The target is the UPF0254 protein Maeo_0668 from Methanococcus aeolicus.

Target sequence: MITVATAECFTLGKIGTTIHKIASGYEECKNHRYYNIINGNVKIISSSFIPSIEGAEKLLNLGAPLPKCDYEYSYSKAYTEKNDLKVAHILAKGLKNSLNCNIAIATTAGVGRGGICIISDKNEYLFTTDIEGDLISKKNIIQRQKNGIDKTINKFVEILKKEYFL

Starting minibinder sequence: NKEEALAAAEFFGEELKPGETGVVIIDFEDGSKIELESERKEDDTDEDIAERFDIAEDIVEFLASSPNVTIRKEIR

Backbone model:
């Protein structure tokens, strides 16, 4: 059983919960295009929505300090795309350190396309969504979120096929 | 090394076409790798693309307790 953990910001925990529903055989997921690959082969051992730097630093065993945020406003702190990628990498490493899972997934997005990191037993993958968004101006937030969820799950399944021979 | 990562960023700024995906691969001696990928969009400038791949330099620096890494680049 391949163990998976997630630490999600802009994707709202939906990557972890979607993979969990498929993996555990929820009735509504039985026609999902990835059902046969994920069901019975994957176990979500933790799915976390962590919307803050403070939460991440307190809950995860991070190997490095998170960058100082690039933007602050009344309700939120945000990063540029370059720092989103760094943050996603640090968070995924923190999941691996804290949980010793086979695959760790982390997502965050402030201004830009966001950052997504998947760390498997052998390799690490850093990428963005396909959608420019902006938390400060509230531009494209839902579109970026949906794209990020789909792109991350597609990459996760690619990793299962190539590295875990599913 | 840092120079190879910077060269990959400049390469993609010049050579990556809209719709193509650039991938920087950092290969470690034990056979593991780090992949950084980004697709070029029609409204991206050469500098926009190079800047997106600049993070490979930072990652090599951040992770460089190992001096024996190889940087590769791919267009997919």

Every structure and every effect on binding described here is a computer prediction, not a measurement.

What happens when the binder takes Lys33 to Thr, Glu35 to Met and Asp54 to Trp together? In its second strand, Lys33 lies against target Asn123 and Glu35 against target Tyr125, while Asp54, in its second helix, only grazes target Lys82.

The design scores below the starting binder, which remains the reference, the best design so far and the base for new substitutions. The strand still pairs with the target's backbone and Met35 still meets Tyr125, but Thr33 loses Asn123 and Trp54 finds no lasting partner. No one substitution can be blamed.

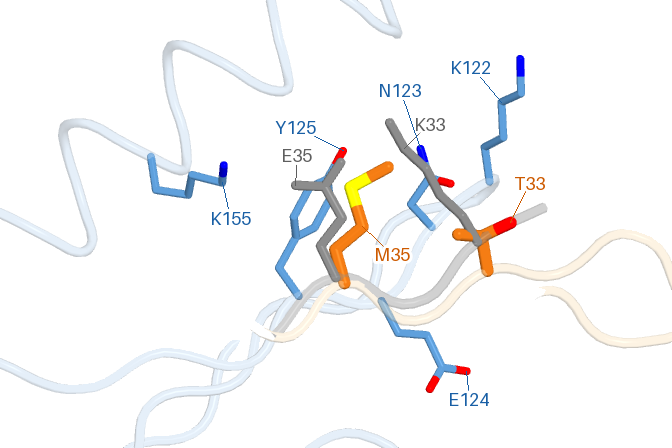
Binder Glu35 to Met and Lys33 to Thr near target Asn123, Glu124 and Tyr125, with old side chains gray, new ones orange and target residues blue. Only one of the repeated predictions is pictured each time, with dashes for its possible hydrogen bonds; the text goes by what most predictions agree on, which may be fewer bonds.

What does Glu37 to Val do, given that this binder strand residue forms a salt bridge with target Lys155?

It scores about level with the reference and is not kept. Val37 gives up the salt bridge but retains backbone hydrogen bonding to target Leu126, suggesting that the charge is dispensable here.

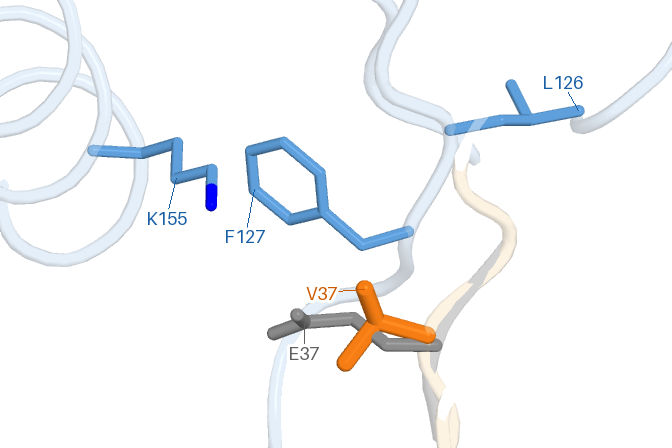
Binder Glu37 to Val beside target Leu126, Phe127 and Lys155.

How does the binder fare with Ser32 to Thr and Glu39 to Lys? At opposite ends of the same strand, Ser32 touches target Lys122 and Glu39 sits near the like charge of target Asp130.

There is no real change, so the reference stays. Thr32 keeps the Lys122 contact, and Lys39 makes a backbone hydrogen bond with target Arg113. Any relief of repulsion may be offset by bringing a positive charge near that arginine.

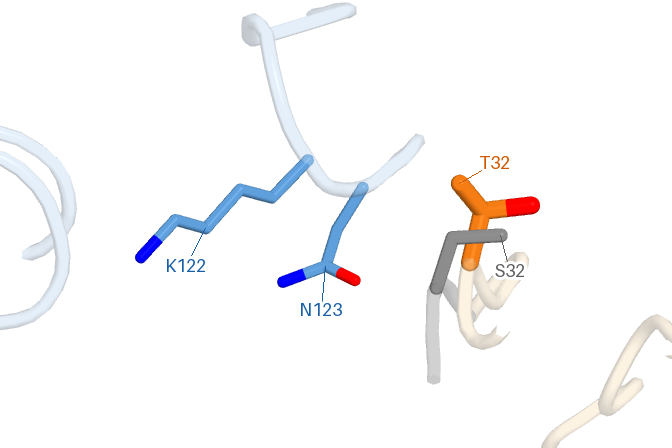
Binder Ser32 to Thr with target Lys122 and Asn123.

What about Phe62 to Tyr, at a position in the binder's second helix that has no consistent contact with the target?

This design probably scores below the reference and is set aside. Tyr62 rests against target Ala64 and Ile90, added contacts that do not explain the apparent drop.

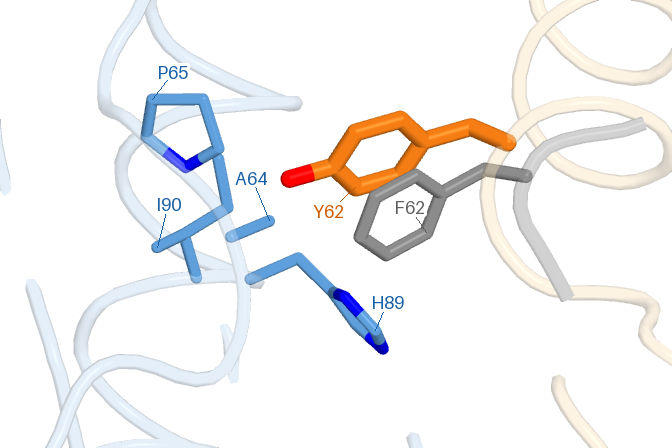
Binder Phe62 to Tyr among target Ala64, Pro65, His89 and Ile90.

Binder Lys33 touches target Asn123 and pairs its backbone with target Glu124. What follows from Lys33 to Ser?

The result is roughly a tie, and lysine stays. Ser33 preserves the backbone bonds and trades packing against Asn123 for a further hydrogen bond to it, perhaps an even exchange in this setting.

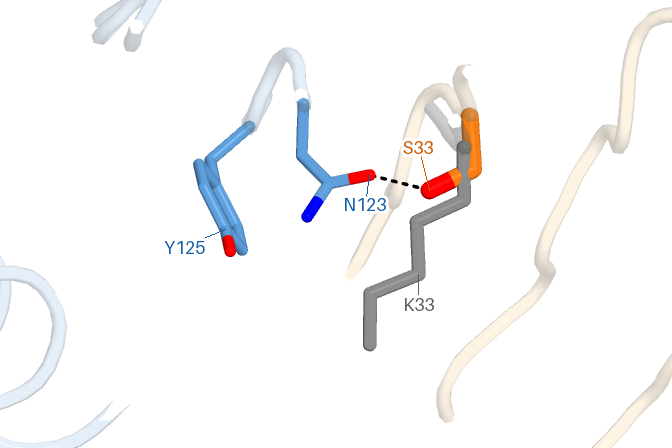
Binder Lys33 to Ser next to target Asn123 and Tyr125.

In the middle of the binder's pairing strand, Leu36 leans on target Leu126. How does Leu36 to Tyr compare?

It scores far above the reference and takes its place. Tyr36 touches both Leu126, in the target's strand, and Leu85, in a target helix. The larger aromatic side chain probably fills a hydrophobic space between them that leucine cannot span.

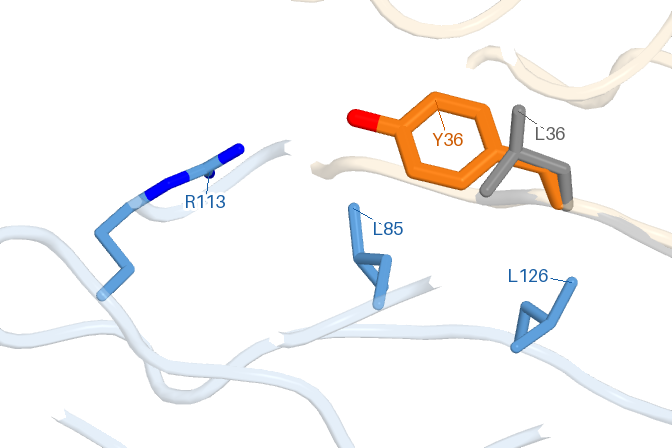
Binder Leu36 to Tyr with target Leu85, Arg113 and Leu126.

With Tyr36 carried forward, what is the effect of binder Lys33 to Asn? The lysine still touches target Asn123 and now lies near the like charge of target Lys162.

The design falls below the reference and is dropped. Asn33 adds a hydrogen bond to Asn123, but binder Tyr36 loses target Leu126, and binder Lys41 loses its salt bridge to target Asp130. Those distant losses may outweigh the local gain.

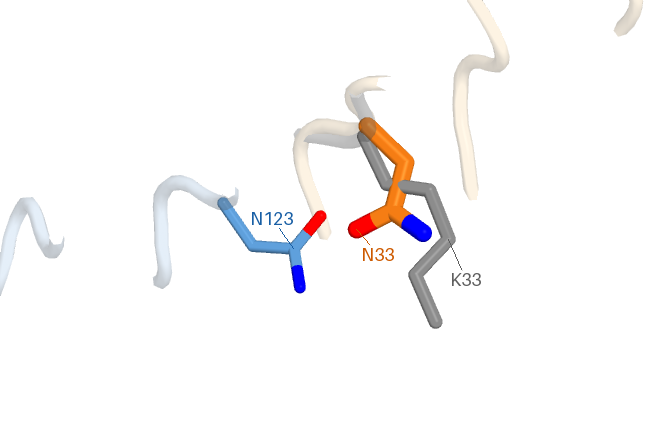
Binder Lys33 to Asn beside target Asn123.

What if Lys33 to Thr, next to target Asn123, is paired with Lys41 to Asn, in a binder loop where the lysine forms a salt bridge with target Asp130?

The pair scores below the reference, and neither is kept. Thr33 hydrogen bonds to Asn123 without packing against it, and Asn41 has no stable hold on the target. The lost salt bridge is a plausible cost, though the two effects cannot be separated.

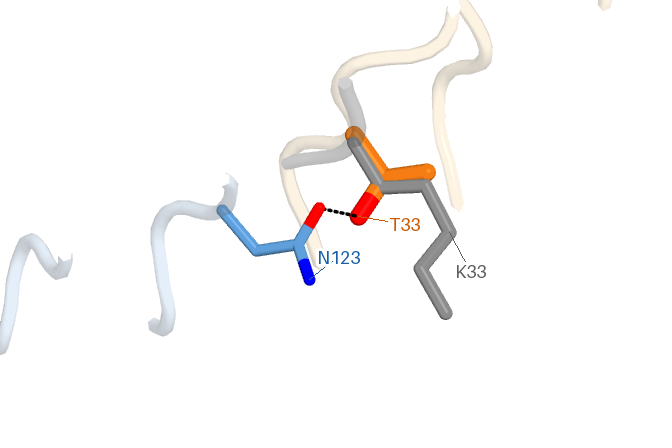
Binder Lys33 to Thr beside target Asn123.

How does Glu37 to Met do, replacing the binder's salt bridge partner for target Lys155?

It comes out about even, leaving the reference unchanged. Met37 lies along target Tyr125 and Lys155 and keeps the backbone pairing with Leu126. As with valine, the backbone seems to matter more than the side chain.

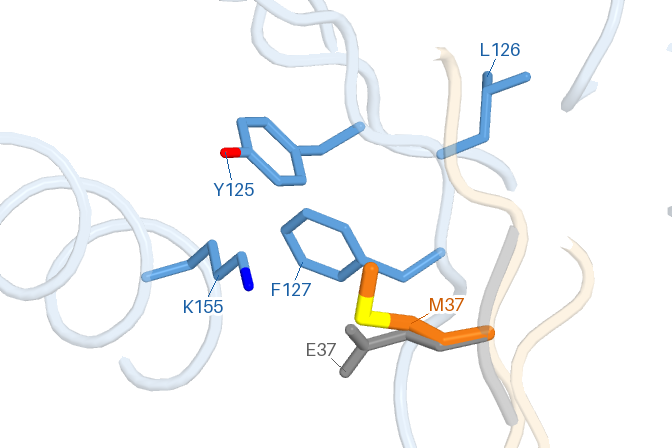
Binder Glu37 to Met with target Tyr125, Leu126, Phe127 and Lys155.

What comes of combining binder Lys33 to Phe, Phe62 to Tyr and Lys73 to Arg? In this reference Lys33 touches target Asn123, Phe62 touches target Lys86 and Ile90, and Lys73, in the third strand, has no regular target partner.

Together they score much like the reference and are not adopted. Phe33 reaches target Tyr125 as well as Asn123, while neither Tyr62 nor Arg73 holds a contact. A gain at position 33 might cancel a loss at 62, or all three might matter little.

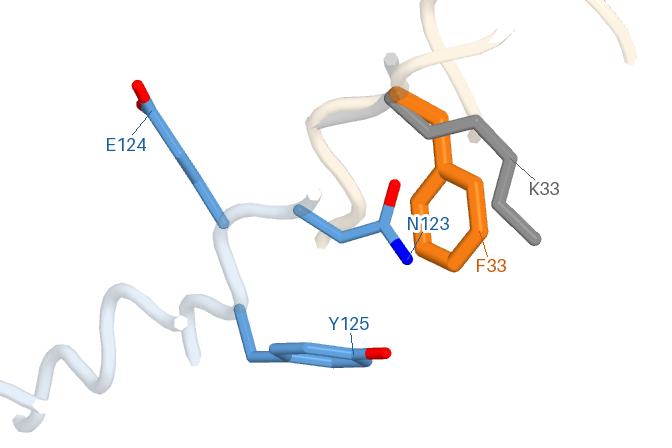
Binder Lys33 to Phe with target Asn123, Glu124 and Tyr125.

Binder Ile34 lies on the same face of the strand as Tyr36 and rests on target Glu124. What does Ile34 to Tyr bring?

The design lands far below the reference, so isoleucine stays. Tyr34 touches target His89, Glu124 and Leu126, but binder Phe62 and Leu63 lose target Ile90 and His89, respectively, and the salt bridge from binder Lys41 disappears. The bulky ring may crowd the binder's helix away from the target.

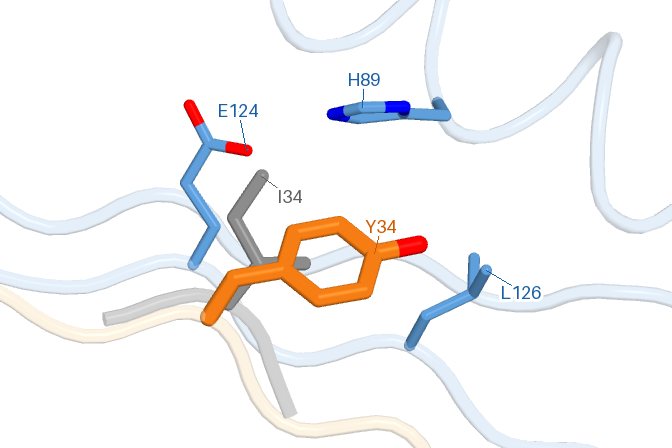
Binder Ile34 to Tyr among target His89, Glu124 and Leu126.

What happens when binder Lys33 to Phe comes with Glu37 to Ser, changing the side chains that meet target Asn123 and Lys155?

This design scores slightly above the reference, and both substitutions are carried forward. Phe33 adds contact with target Tyr125, and Ser37 keeps its backbone pairing. Binder Glu35 takes over the salt bridge to Lys155, and Tyr36 hydrogen bonds to target Arg113. Aromatic packing may help, but neither substitution can claim the gain alone.

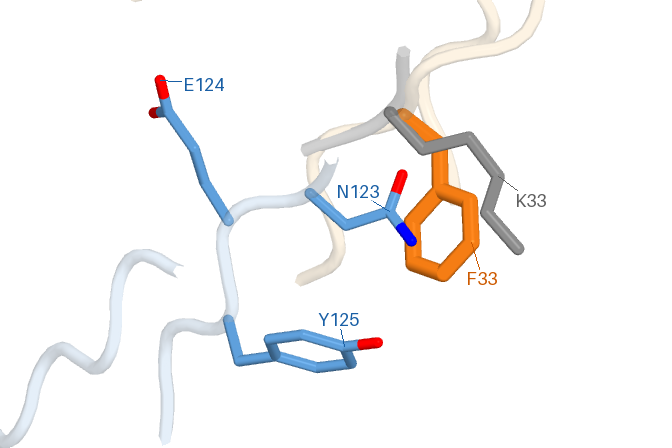
Binder Lys33 to Phe alongside target Asn123, Glu124 and Tyr125.

With binder Phe33 lying against target Asn123 and Tyr125, how does Phe33 to Ser fare?

It scores below the reference, and phenylalanine remains. Ser33 hydrogen bonds to Asn123 but no longer reaches Tyr125, and binder Tyr36 loses its bond to target Arg113. A larger side chain may support this end of the strand better, although serine is tolerated in the starting binder.

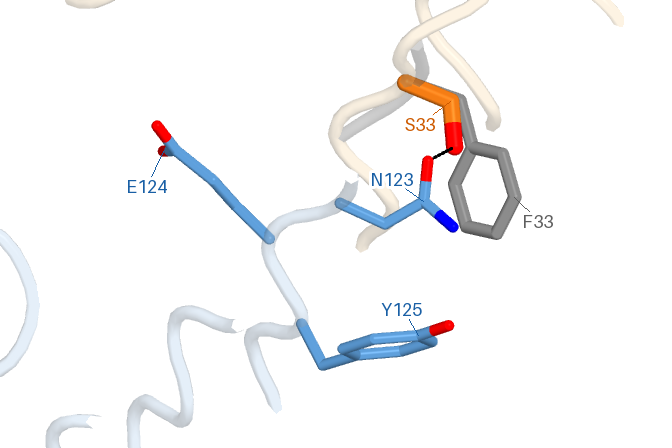
Binder Phe33 to Ser with target Asn123, Glu124 and Tyr125.

What do Ala9 to Gly, Phe12 to Met and Phe62 to Tyr do as a group? The first two sit in the binder's first helix without engaging the target, while Phe62 touches target Lys86.

The design edges slightly above the reference and replaces it. None of the new residues makes a persistent target contact, and binder Asp58 loses its salt bridge to target Lys82. The contacts do not account for the gain, and no single substitution can be credited.

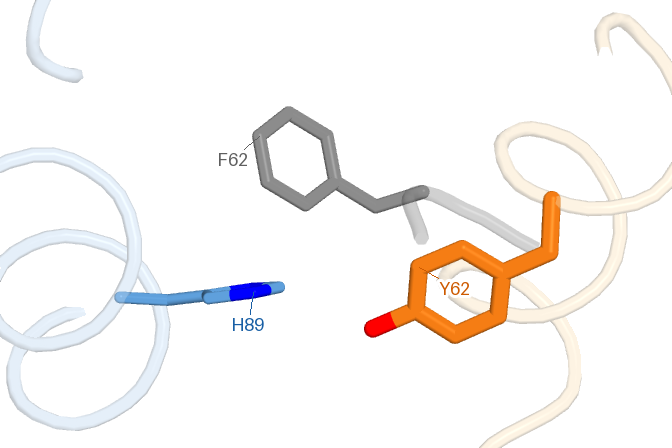
Binder Phe62 to Tyr near target His89, with the old binder laid onto the new pose.

In this new background, what results from binder Phe33 to Lys, which removes the ring touching target Asn123 and Tyr125?

The two designs score about the same, and the reference keeps Phe33. Lys33 retains the backbone bonds without the packing, while binder Asp58 regains target Lys82. The aromatic contact therefore appears optional when a long side chain stands in.

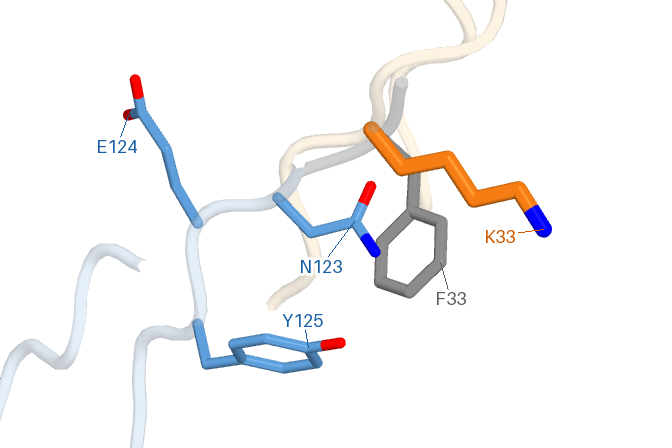
Binder Phe33 to Lys with target Asn123, Glu124 and Tyr125.

What about Glu15 to Asp, which shortens a side chain in the binder's first helix that has no lasting target contact?

The design scores above the reference and succeeds it. Asp15 does not engage the target either, though binder Ile55 now meets target Glu81 and binder Asp58 meets target Lys82. A small shift in how the helices sit is possible, but the contacts offer no direct explanation.

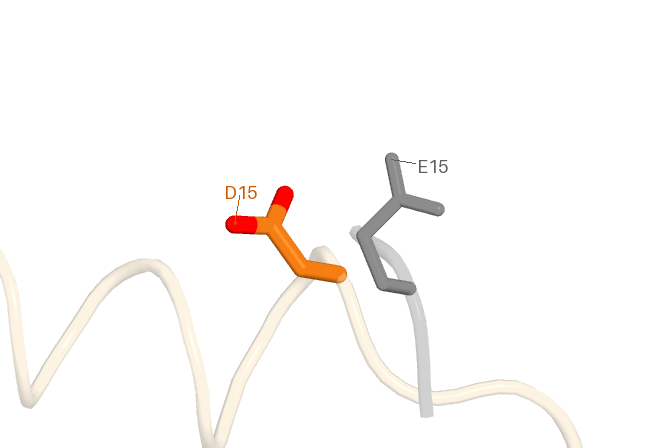
Binder Glu15 to Asp, with no target residue close enough to be drawn.

Which design comes out best overall?

It is this last one, which scores far above the start and has a confidently predicted interface. It carries Ala9 to Gly, Phe12 to Met, Glu15 to Asp, Lys33 to Phe, Leu36 to Tyr, Glu37 to Ser and Phe62 to Tyr.

Final sequence: NKEEALAAGEFMGEDLKPGETGVVIIDFEDGSFIEYSSERKEDDTDEDIAERFDIAEDIVEYLASSPNVTIRKEIR

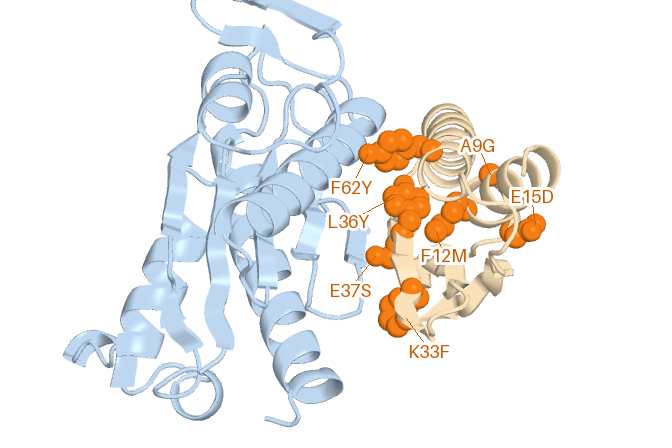
The whole final complex, with the target pale blue, the binder pale orange and side chains that differ from the start as orange spheres.

What does this target want from a binder?

The predictions favor a strand whose backbone, at binder positions 33, 35 and 37, pairs with target Glu124 and Leu126. Their clearest side-chain preference is for tyrosine at 36, spanning target Leu85 and Leu126, beside a compact isoleucine at 34. Position 33 does best with phenylalanine or lysine, while 37 accepts varied side chains.

The binder's second helix supplies much of the remaining modelled interface. Hydrophobic Ile55, Ile59 and Leu63 line the target helix from Glu81 to His89, and Arg52, Asp54 and Asp58 form salt bridges with target Glu132, Lys82 and Lys86, respectively. Binder Tyr62 meets His89 in the final model, but shows no benefit when introduced alone. Away from the interface, aspartate is favored over glutamate at binder position 15.

The predictions argue against a bulky ring at 34 and, less firmly, against short polar residues at 33 or removing binder Lys41. Added contacts appear most useful when they leave the existing packing intact.